The target is a DUF4886 domain-containing protein from the Terrabacteria group, possibly a single domain of it: MRILMLGNSFTFTNNLPQRLAGLTGAEVVHHTRGGARLSEHLNPGTKLGAQTQAALKNERWDYVVLQEMSHGPITTPKRFFSSVKLLCEQIRENGAVPVLYATWAYQKGGDKLAAKGWDYDEMARSMSGAYHRAAQENHALIADVGQRFYELSDAQDLYAPDGVHPNELGSRIAAQTIAAVIQSHKERQL

The starting design is an 86-residue minibinder: QSAGLEFLEAAFAEAEAEYGGSDEEADKSFVDDLLDVLNVARNALELYREDLEESGDPALLRDDFEETLETLVQEAIGIIEKFFSR

Predicted structure:
Amino acid sequence: MRILMLGNSFTFTNNLPQRLAGLTGAEVVHHTRGGARLSEHLNPGTKLGAQTQAALKNERWDYVVLQEMSHGPITTPKRFFSSVKLLCEQIRENGAVPVLYATWAYQKGGDKLAAKGWDYDEMARSMSGAYHRAAQENHALIADVGQRFYELSDAQDLYAPDGVHPNELGSRIAAQTIAAVIQSHKERQL
Amino acid sequence: QSAGLEFLEAAFAEAEAEYGGSDEEADKSFVDDLLDVLNVARNALELYREDLEESGDPALLRDDFEETLETLVQEAIGIIEKFFSR
């Protein structure tokens, strides 16, 4: 089984791809760049986009995991929805199954959330709503890691000191949530 | 006219001038990696201009674009630091 992950540091930090490989027994490959948006994966004029376009055209994948830049689903929603739609079309043409890795609100009470002037609960709800809508419109699976962060953050710290990136526990929860979605789907196909 | 984009253009130009004629793979990769970051930044500017034409919140898009450029500048700095620490 081969899994391709498209994203940025929310995907590559704390060995998340390796954790996902351990949980699923899959070969996991990631195409990531710090700060990358999904639209970059569609642009063959960049190294990241050329790499992803070639992999979707010339290689076989079972699942392709999609992760958008931290706040892209709510700050540039048209770009987010368009990128997901176009990538999902390519993924299905490859014969693979798209999986949306829905990420989280910035840490409650953290400096980055305050600097943006955003409400924690509104950011969490809006992020989840955008990813769920994208999954429904494109018939993609969804691993709602952001909702897991929202449910757990009162009892556990899931963020790095910057209140944006995941700490090791946060990345473990992300890998477990993604793995559970993939394994459940695989079991339904048998 | 953005300071981030000017930095990326200058960094590539300096790398190309110093290492562009080298046969060493590390030097070629260094120049190519800085060019790639610059191309990503140029594409982000193009997309930002397109998004502005349809936006009801141009201040939000500007902040988003500035954040994108800052990230790319830090990536270029990381490439430079890694190259000179080899």

The site is rich in positive charge, with target Arg33, Arg37, Lys47, Lys78, Arg79 and Lys116 alongside Gly34, Ser39, His71, Thr75 and Thr76. The binder faces it with its second and third helices, largely through acidic side chains.

Every structure and binding outcome here is computed, not measured. Each candidate is made from the template, meaning the best design so far, and compared with it. Edits are always to the binder.

## Candidate 1: Positions 33, 36 and 47

Is Asp33Leu + Asp36Ala + Leu47Ala likely to make the binder stickier?

Result: No, it is predicted to be far less sticky. On the template's second helix, Asp33 forms a salt bridge with target Lys47, Asp36 hydrogen-bonds to that lysine's backbone, and Leu47 rests against target Arg79. The candidate cannot be placed reliably, so losing these interactions is only a plausible explanation, and no single edit can be blamed.

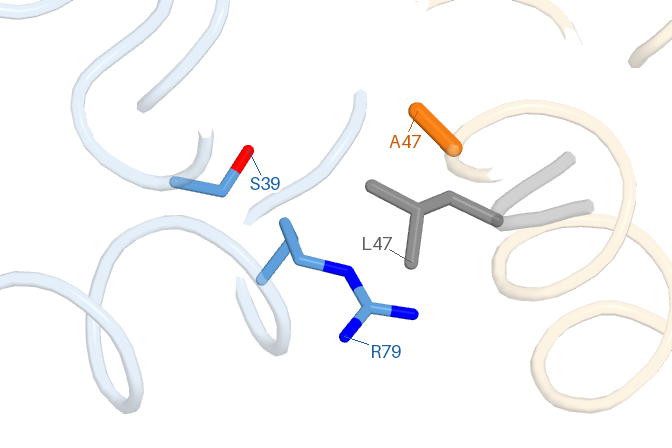
Leu47Ala is overlaid on the template's pose near target Ser39 and Arg79, with the old side chain gray, the new one orange and target residues blue. The close-ups each come from a single predicted structure, whose polar contacts are dashed; a bond that most other predictions lack is treated as absent in the text.

## Candidate 2: Positions 36, 43 and 75

Does Asp36Thr + Asn43Phe + Glu75Leu strengthen binding?

Result: No, predicted binding gets much weaker. The edits replace the polar partners of target Lys47, Asn43 and Arg33, respectively. Greasier side chains may suit those residues poorly, though the modelled placement is too uncertain to show new contacts.

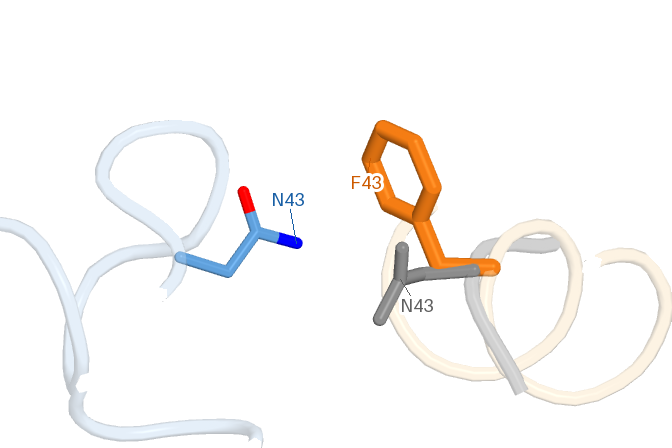
Asn43Phe is overlaid on the template's pose beside the target's own Asn43.

## Candidate 3: Position 51

Does Asp51Glu give better affinity than the template has?

Result: Yes, predicted affinity is better. Glutamate keeps this second-helix position's salt bridge with target Arg79 and also lies against the arginine, probably thanks to its extra methylene. Binder Glu50 loses its bridge to that arginine, while binder Asp64 gains contact with target Thr75 and Thr76. Asp51Glu joins the template.

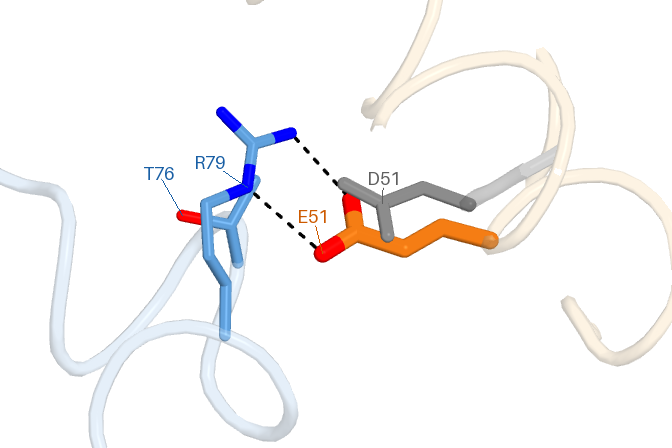
Asp51Glu appears with target Thr76 and Arg79.

## Candidate 4: Methionine at 64

How does Asp64Met change binding?

Result: It sharply erodes predicted binding. On the binder's third helix, Asp64 pairs with target Arg37, hydrogen-bonds to Thr75 and touches Thr76. Methionine nestles against target His71, Thr75 and Thr76 but gives up those polar bonds. Binder Thr68 also loses its hydrogen bond to Arg37, and binder Glu54 its bridge to target Lys78. New salt bridges elsewhere apparently fail to compensate.

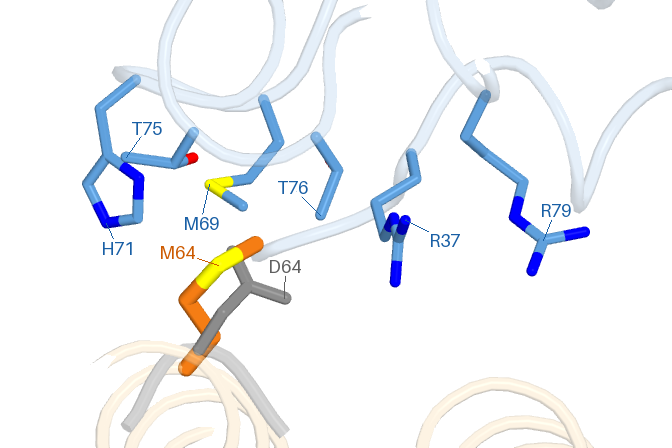
Asp64Met is shown among target Arg37, Met69, His71, Thr75, Thr76 and Arg79.

## Candidate 5: Alanine at 64

Is Asp64Ala likely to make the binder stickier?

Result: No, it is expected to be less sticky. Alanine only grazes target Arg37, Thr75 and Thr76, all of which aspartate engages. Both replacements tried here suggest that this template benefits from aspartate's polar bonds.

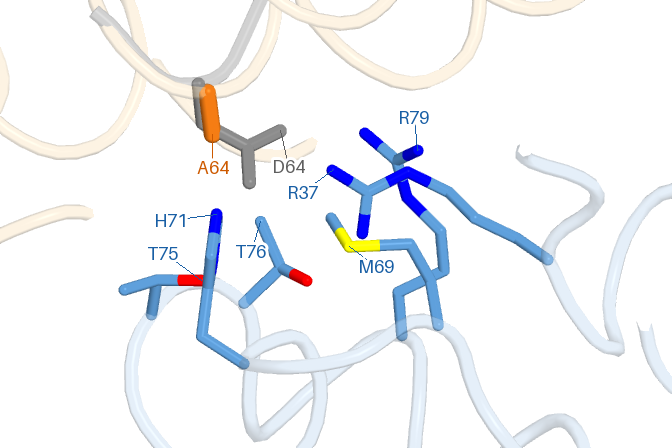
Asp64Ala is shown with target residues including Arg37, Thr75 and Thr76.

## Candidate 6: Position 77

Does Ile77Arg strengthen binding?

Result: No, computed binding stays about the same. Neither side chain at this third-helix position keeps contact with the target, which probably explains the indifference. The template retains Ile77.

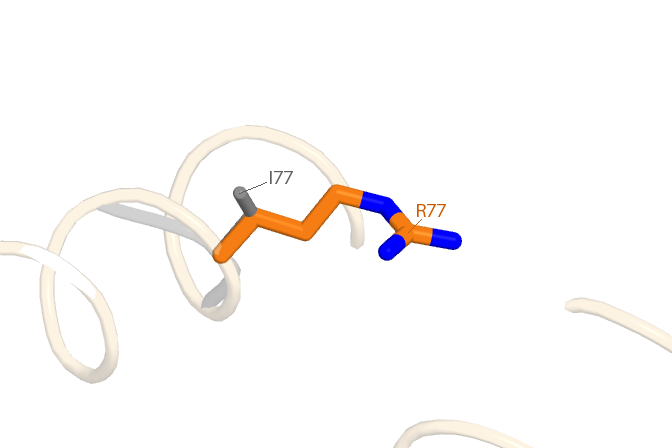
Ile77Arg has no target residue close enough to draw.

## Candidate 7: Positions 3, 36 and 64

Does Ala3Pro + Asp36Asn + Asp64Ala improve on the template's affinity?

Result: No, predicted affinity is far poorer. In the binder, Pro3 lies off the interface, and Asn36 preserves the contacts with target Lys47 but lacks aspartate's charge. Ala64 again forfeits the bonds to target Arg37 and Thr75, and binder Thr68 lets go of Arg37. The drop exceeds that of Asp64Ala alone, suggesting that one or both of the other edits add a cost.

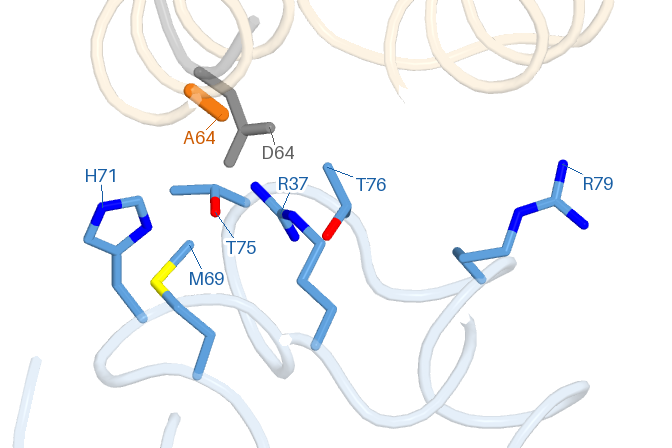
Asp64Ala appears with target residues including Arg37, His71, Thr75 and Thr76.

## Candidate 8: Positions 47, 64 and 71

What does Leu47Glu + Asp64Met + Thr71Ile do to binding?

Result: It boosts predicted binding. Where binder Leu47 simply leans on target Arg79, Glu47 adds a salt bridge to target Arg37, a hydrogen bond to Ser39 and a backbone hydrogen bond with Arg79. Met64 trades its polar bonds for a fit against target His71 and Thr76. Ile71 settles on target Gly34, which threonine only brushes. Binder Glu51 now reaches target Arg37 and Thr76, and binder Glu50 regains Arg79.

Since Asp64Met alone does badly, one or both of its companions must make the difference. Perhaps Glu47 takes over from Asp64 as the partner of Arg37, but its share cannot be separated from that of Ile71. All three edits enter the template.

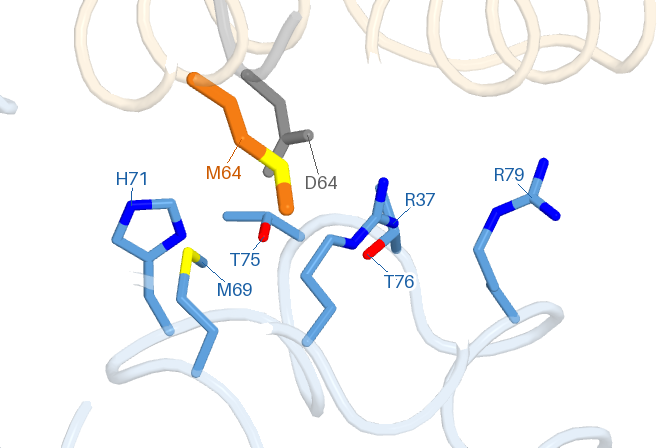
Asp64Met is drawn with target residues including Arg37, His71 and Thr76.

## Candidate 9: Position 2

Is Ser2Asn likely to make the binder stickier?

Result: No, predicted stickiness is essentially unchanged. This swap of small polar residues falls in a loop at the binder's start, where neither engages the target. Ser2 stays.

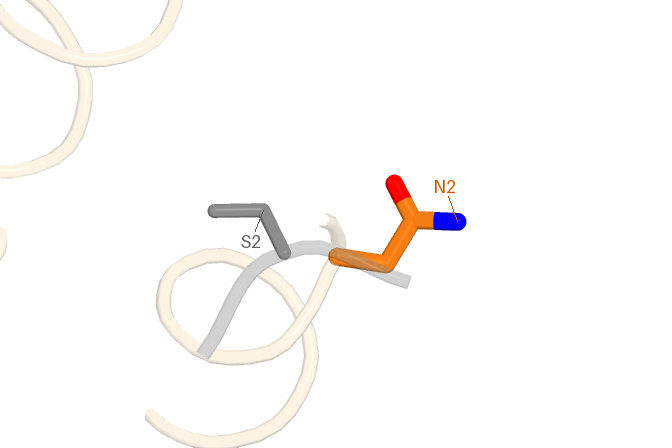
Ser2Asn is shown with no target residue in drawing range.

## Candidate 10: Positions 18, 24 and 29

Does Glu18Arg + Glu24Asp + Ser29Ala strengthen binding?

Result: No, modelled binding stays about the same. These positions, in the first helix, a loop and the second helix, make no lasting target contact before or after. Binder Glu51 loses its close fit against target Arg79 but keeps the salt bridge. The edits are not carried forward.

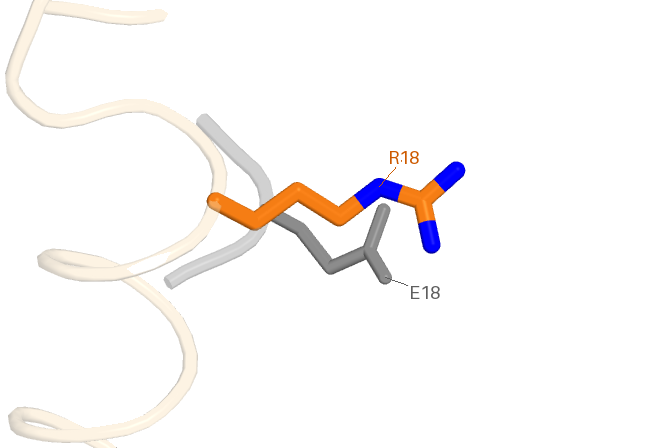
Glu18Arg appears without any target residue near enough to include.

## Candidate 11: Valine at 51

Does Glu51Val give better affinity than the template has?

Result: No, computed affinity is much poorer. Glu51 bridges target Arg37 and Arg79 and touches Thr76, whereas short, uncharged valine holds on to none of them. The binder shifts, its Glu47 loses the Arg37 bridge and the backbone bond with Arg79, and its Asn43 parts from target Asn43. Glu51 therefore seems to anchor the surrounding interface.

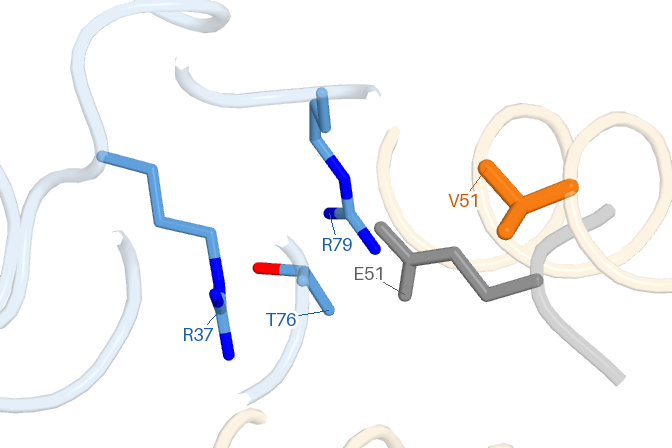
Glu51Val is shown beside target Arg37, Thr76 and Arg79.

## Candidate 12: Position 3

How does Ala3Pro change binding?

Result: It erodes predicted binding. Neither residue has a stable target contact, although elsewhere binder Leu60 leaves target Thr75 and binder Ile71 picks up target Gly35. The contacts offer no clear explanation. Proline, lacking a backbone amide hydrogen, may alter the start of the first helix.

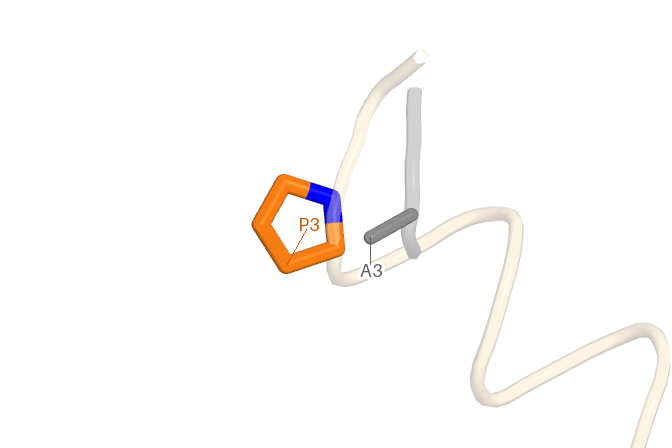
Ala3Pro has no target residue near enough to show.

## Candidate 13: Positions 50, 51 and 67

Is Glu50Tyr + Glu51Ser + Glu67Ala likely to make the binder stickier?

Result: No, it is predicted to be much less sticky. Tyr50 lies against target Lys78 and Arg79 but cannot form the old Arg79 salt bridge. Ser51 gives up target Arg37 and Arg79 and merely skims Thr76, while Ala67 loses the bridge to target Lys116. Lost charge pairing is the probable cause, though each edit's share is unknown.

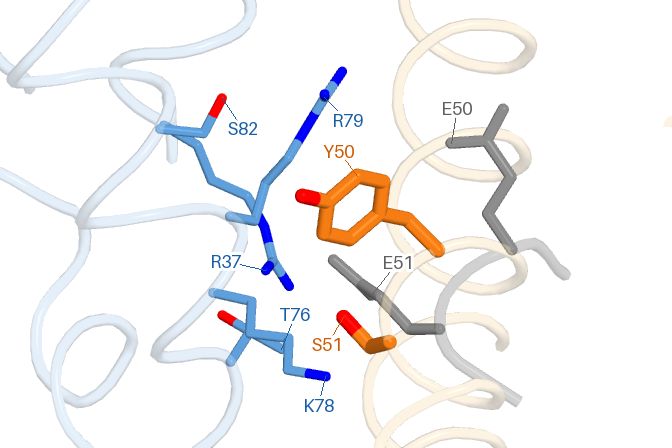
Glu51Ser and Glu50Tyr appear with target Arg37, Thr76, Lys78, Arg79 and Ser82.

## Candidate 14: Positions 47, 51 and 71

Does Glu47Leu + Glu51Asp + Ile71Thr strengthen binding?

Result: No, predicted binding gets far weaker. These reversions leave the starting design with only Met64 added. Leu47 still touches target Arg79 but loses glutamate's polar bonds, and Thr71 falls away from target Gly34. Asp51 keeps the bridges to target Arg37 and Arg79 without the snug fit against Thr76 and Arg79. Charge at 51 is apparently not enough on its own.

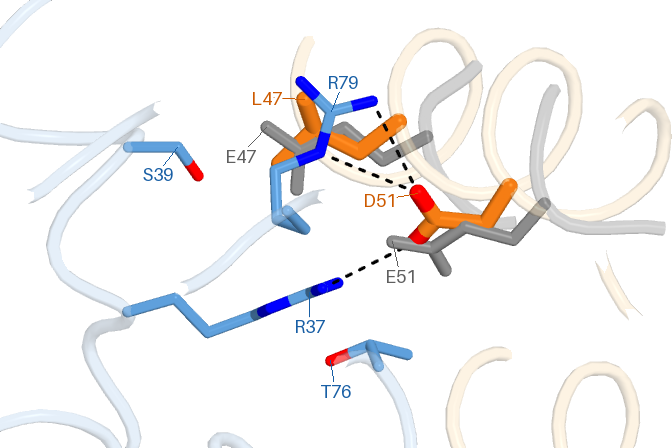
Glu51Asp and Glu47Leu are shown with target Arg37, Ser39, Thr76 and Arg79.

## Candidate 15: Positions 43, 47 and 51

Does Asn43Gly + Glu47Phe + Glu51Asp improve on the template's affinity?

Result: No, expected affinity is far poorer. Gly43 loses the hydrogen bond to target Asn43 and may loosen the binder's helix. Phe47 presses against target Ser39 and Arg79 without hydrogen bonding, and Asp51 pairs only with Arg79. Neither now bridges to target Arg37, a plausible contributor to the loss.

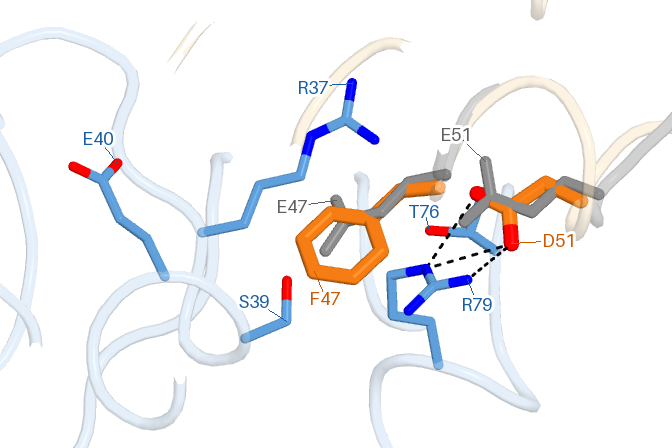
Glu47Phe and Glu51Asp are drawn with target Arg37, Ser39, Glu40, Thr76 and Arg79.

## What this target wants

The best design is candidate 8, which carries Leu47Glu + Asp51Glu + Asp64Met + Thr71Ile relative to the start: QSAGLEFLEAAFAEAEAEYGGSDEEADKSFVDDLLDVLNVARNALEEYREELEESGDPALLRDMFEETLEILVQEAIGIIEKFFSR

It is predicted to bind far better than the starting design, with a confidently modelled interface.

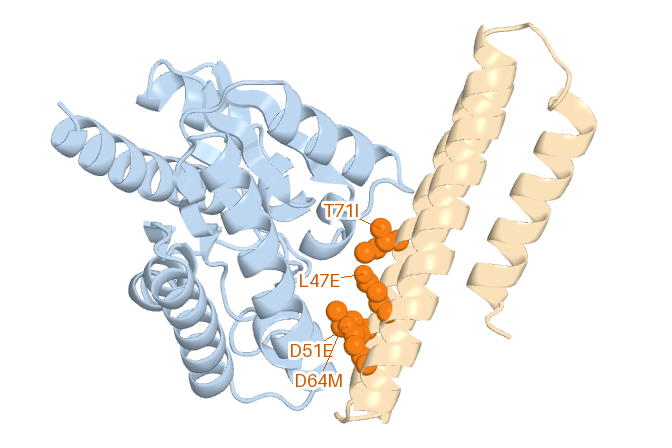
The final complex shows the target in pale blue, the binder in pale orange and the side chains that differ from the start as orange spheres.

The predictions favor long acidic side chains facing target Arg37 and Arg79. The clearest case is binder position 51, where glutamate beats both aspartate and valine in single edits. Binder Glu47 joins the same network, though its benefit is only seen alongside other edits. At binder position 64, aspartate is preferred to alanine or methionine while Leu47 and Thr71 are present. Methionine, resting on target His71 and Thr76, succeeds only in company with Glu47 and with Ile71, which covers target Gly34.

Around this center, the favored design keeps acidic residues opposite the target's basic ones: Asp33 and Asp36 at Lys47, Glu50 at Arg79, Glu54 at Lys78, Glu67 at Lys116 and Glu75 at Arg33. Binder Asn43 supplies a hydrogen bond, and binder Val40 and Leu60 add nonpolar contact. None of these is tested alone.

The predictions argue against stripping acids from the binding face, shortening Glu51 or placing proline at position 3. The other edits tried away from the interface bring no predicted gain.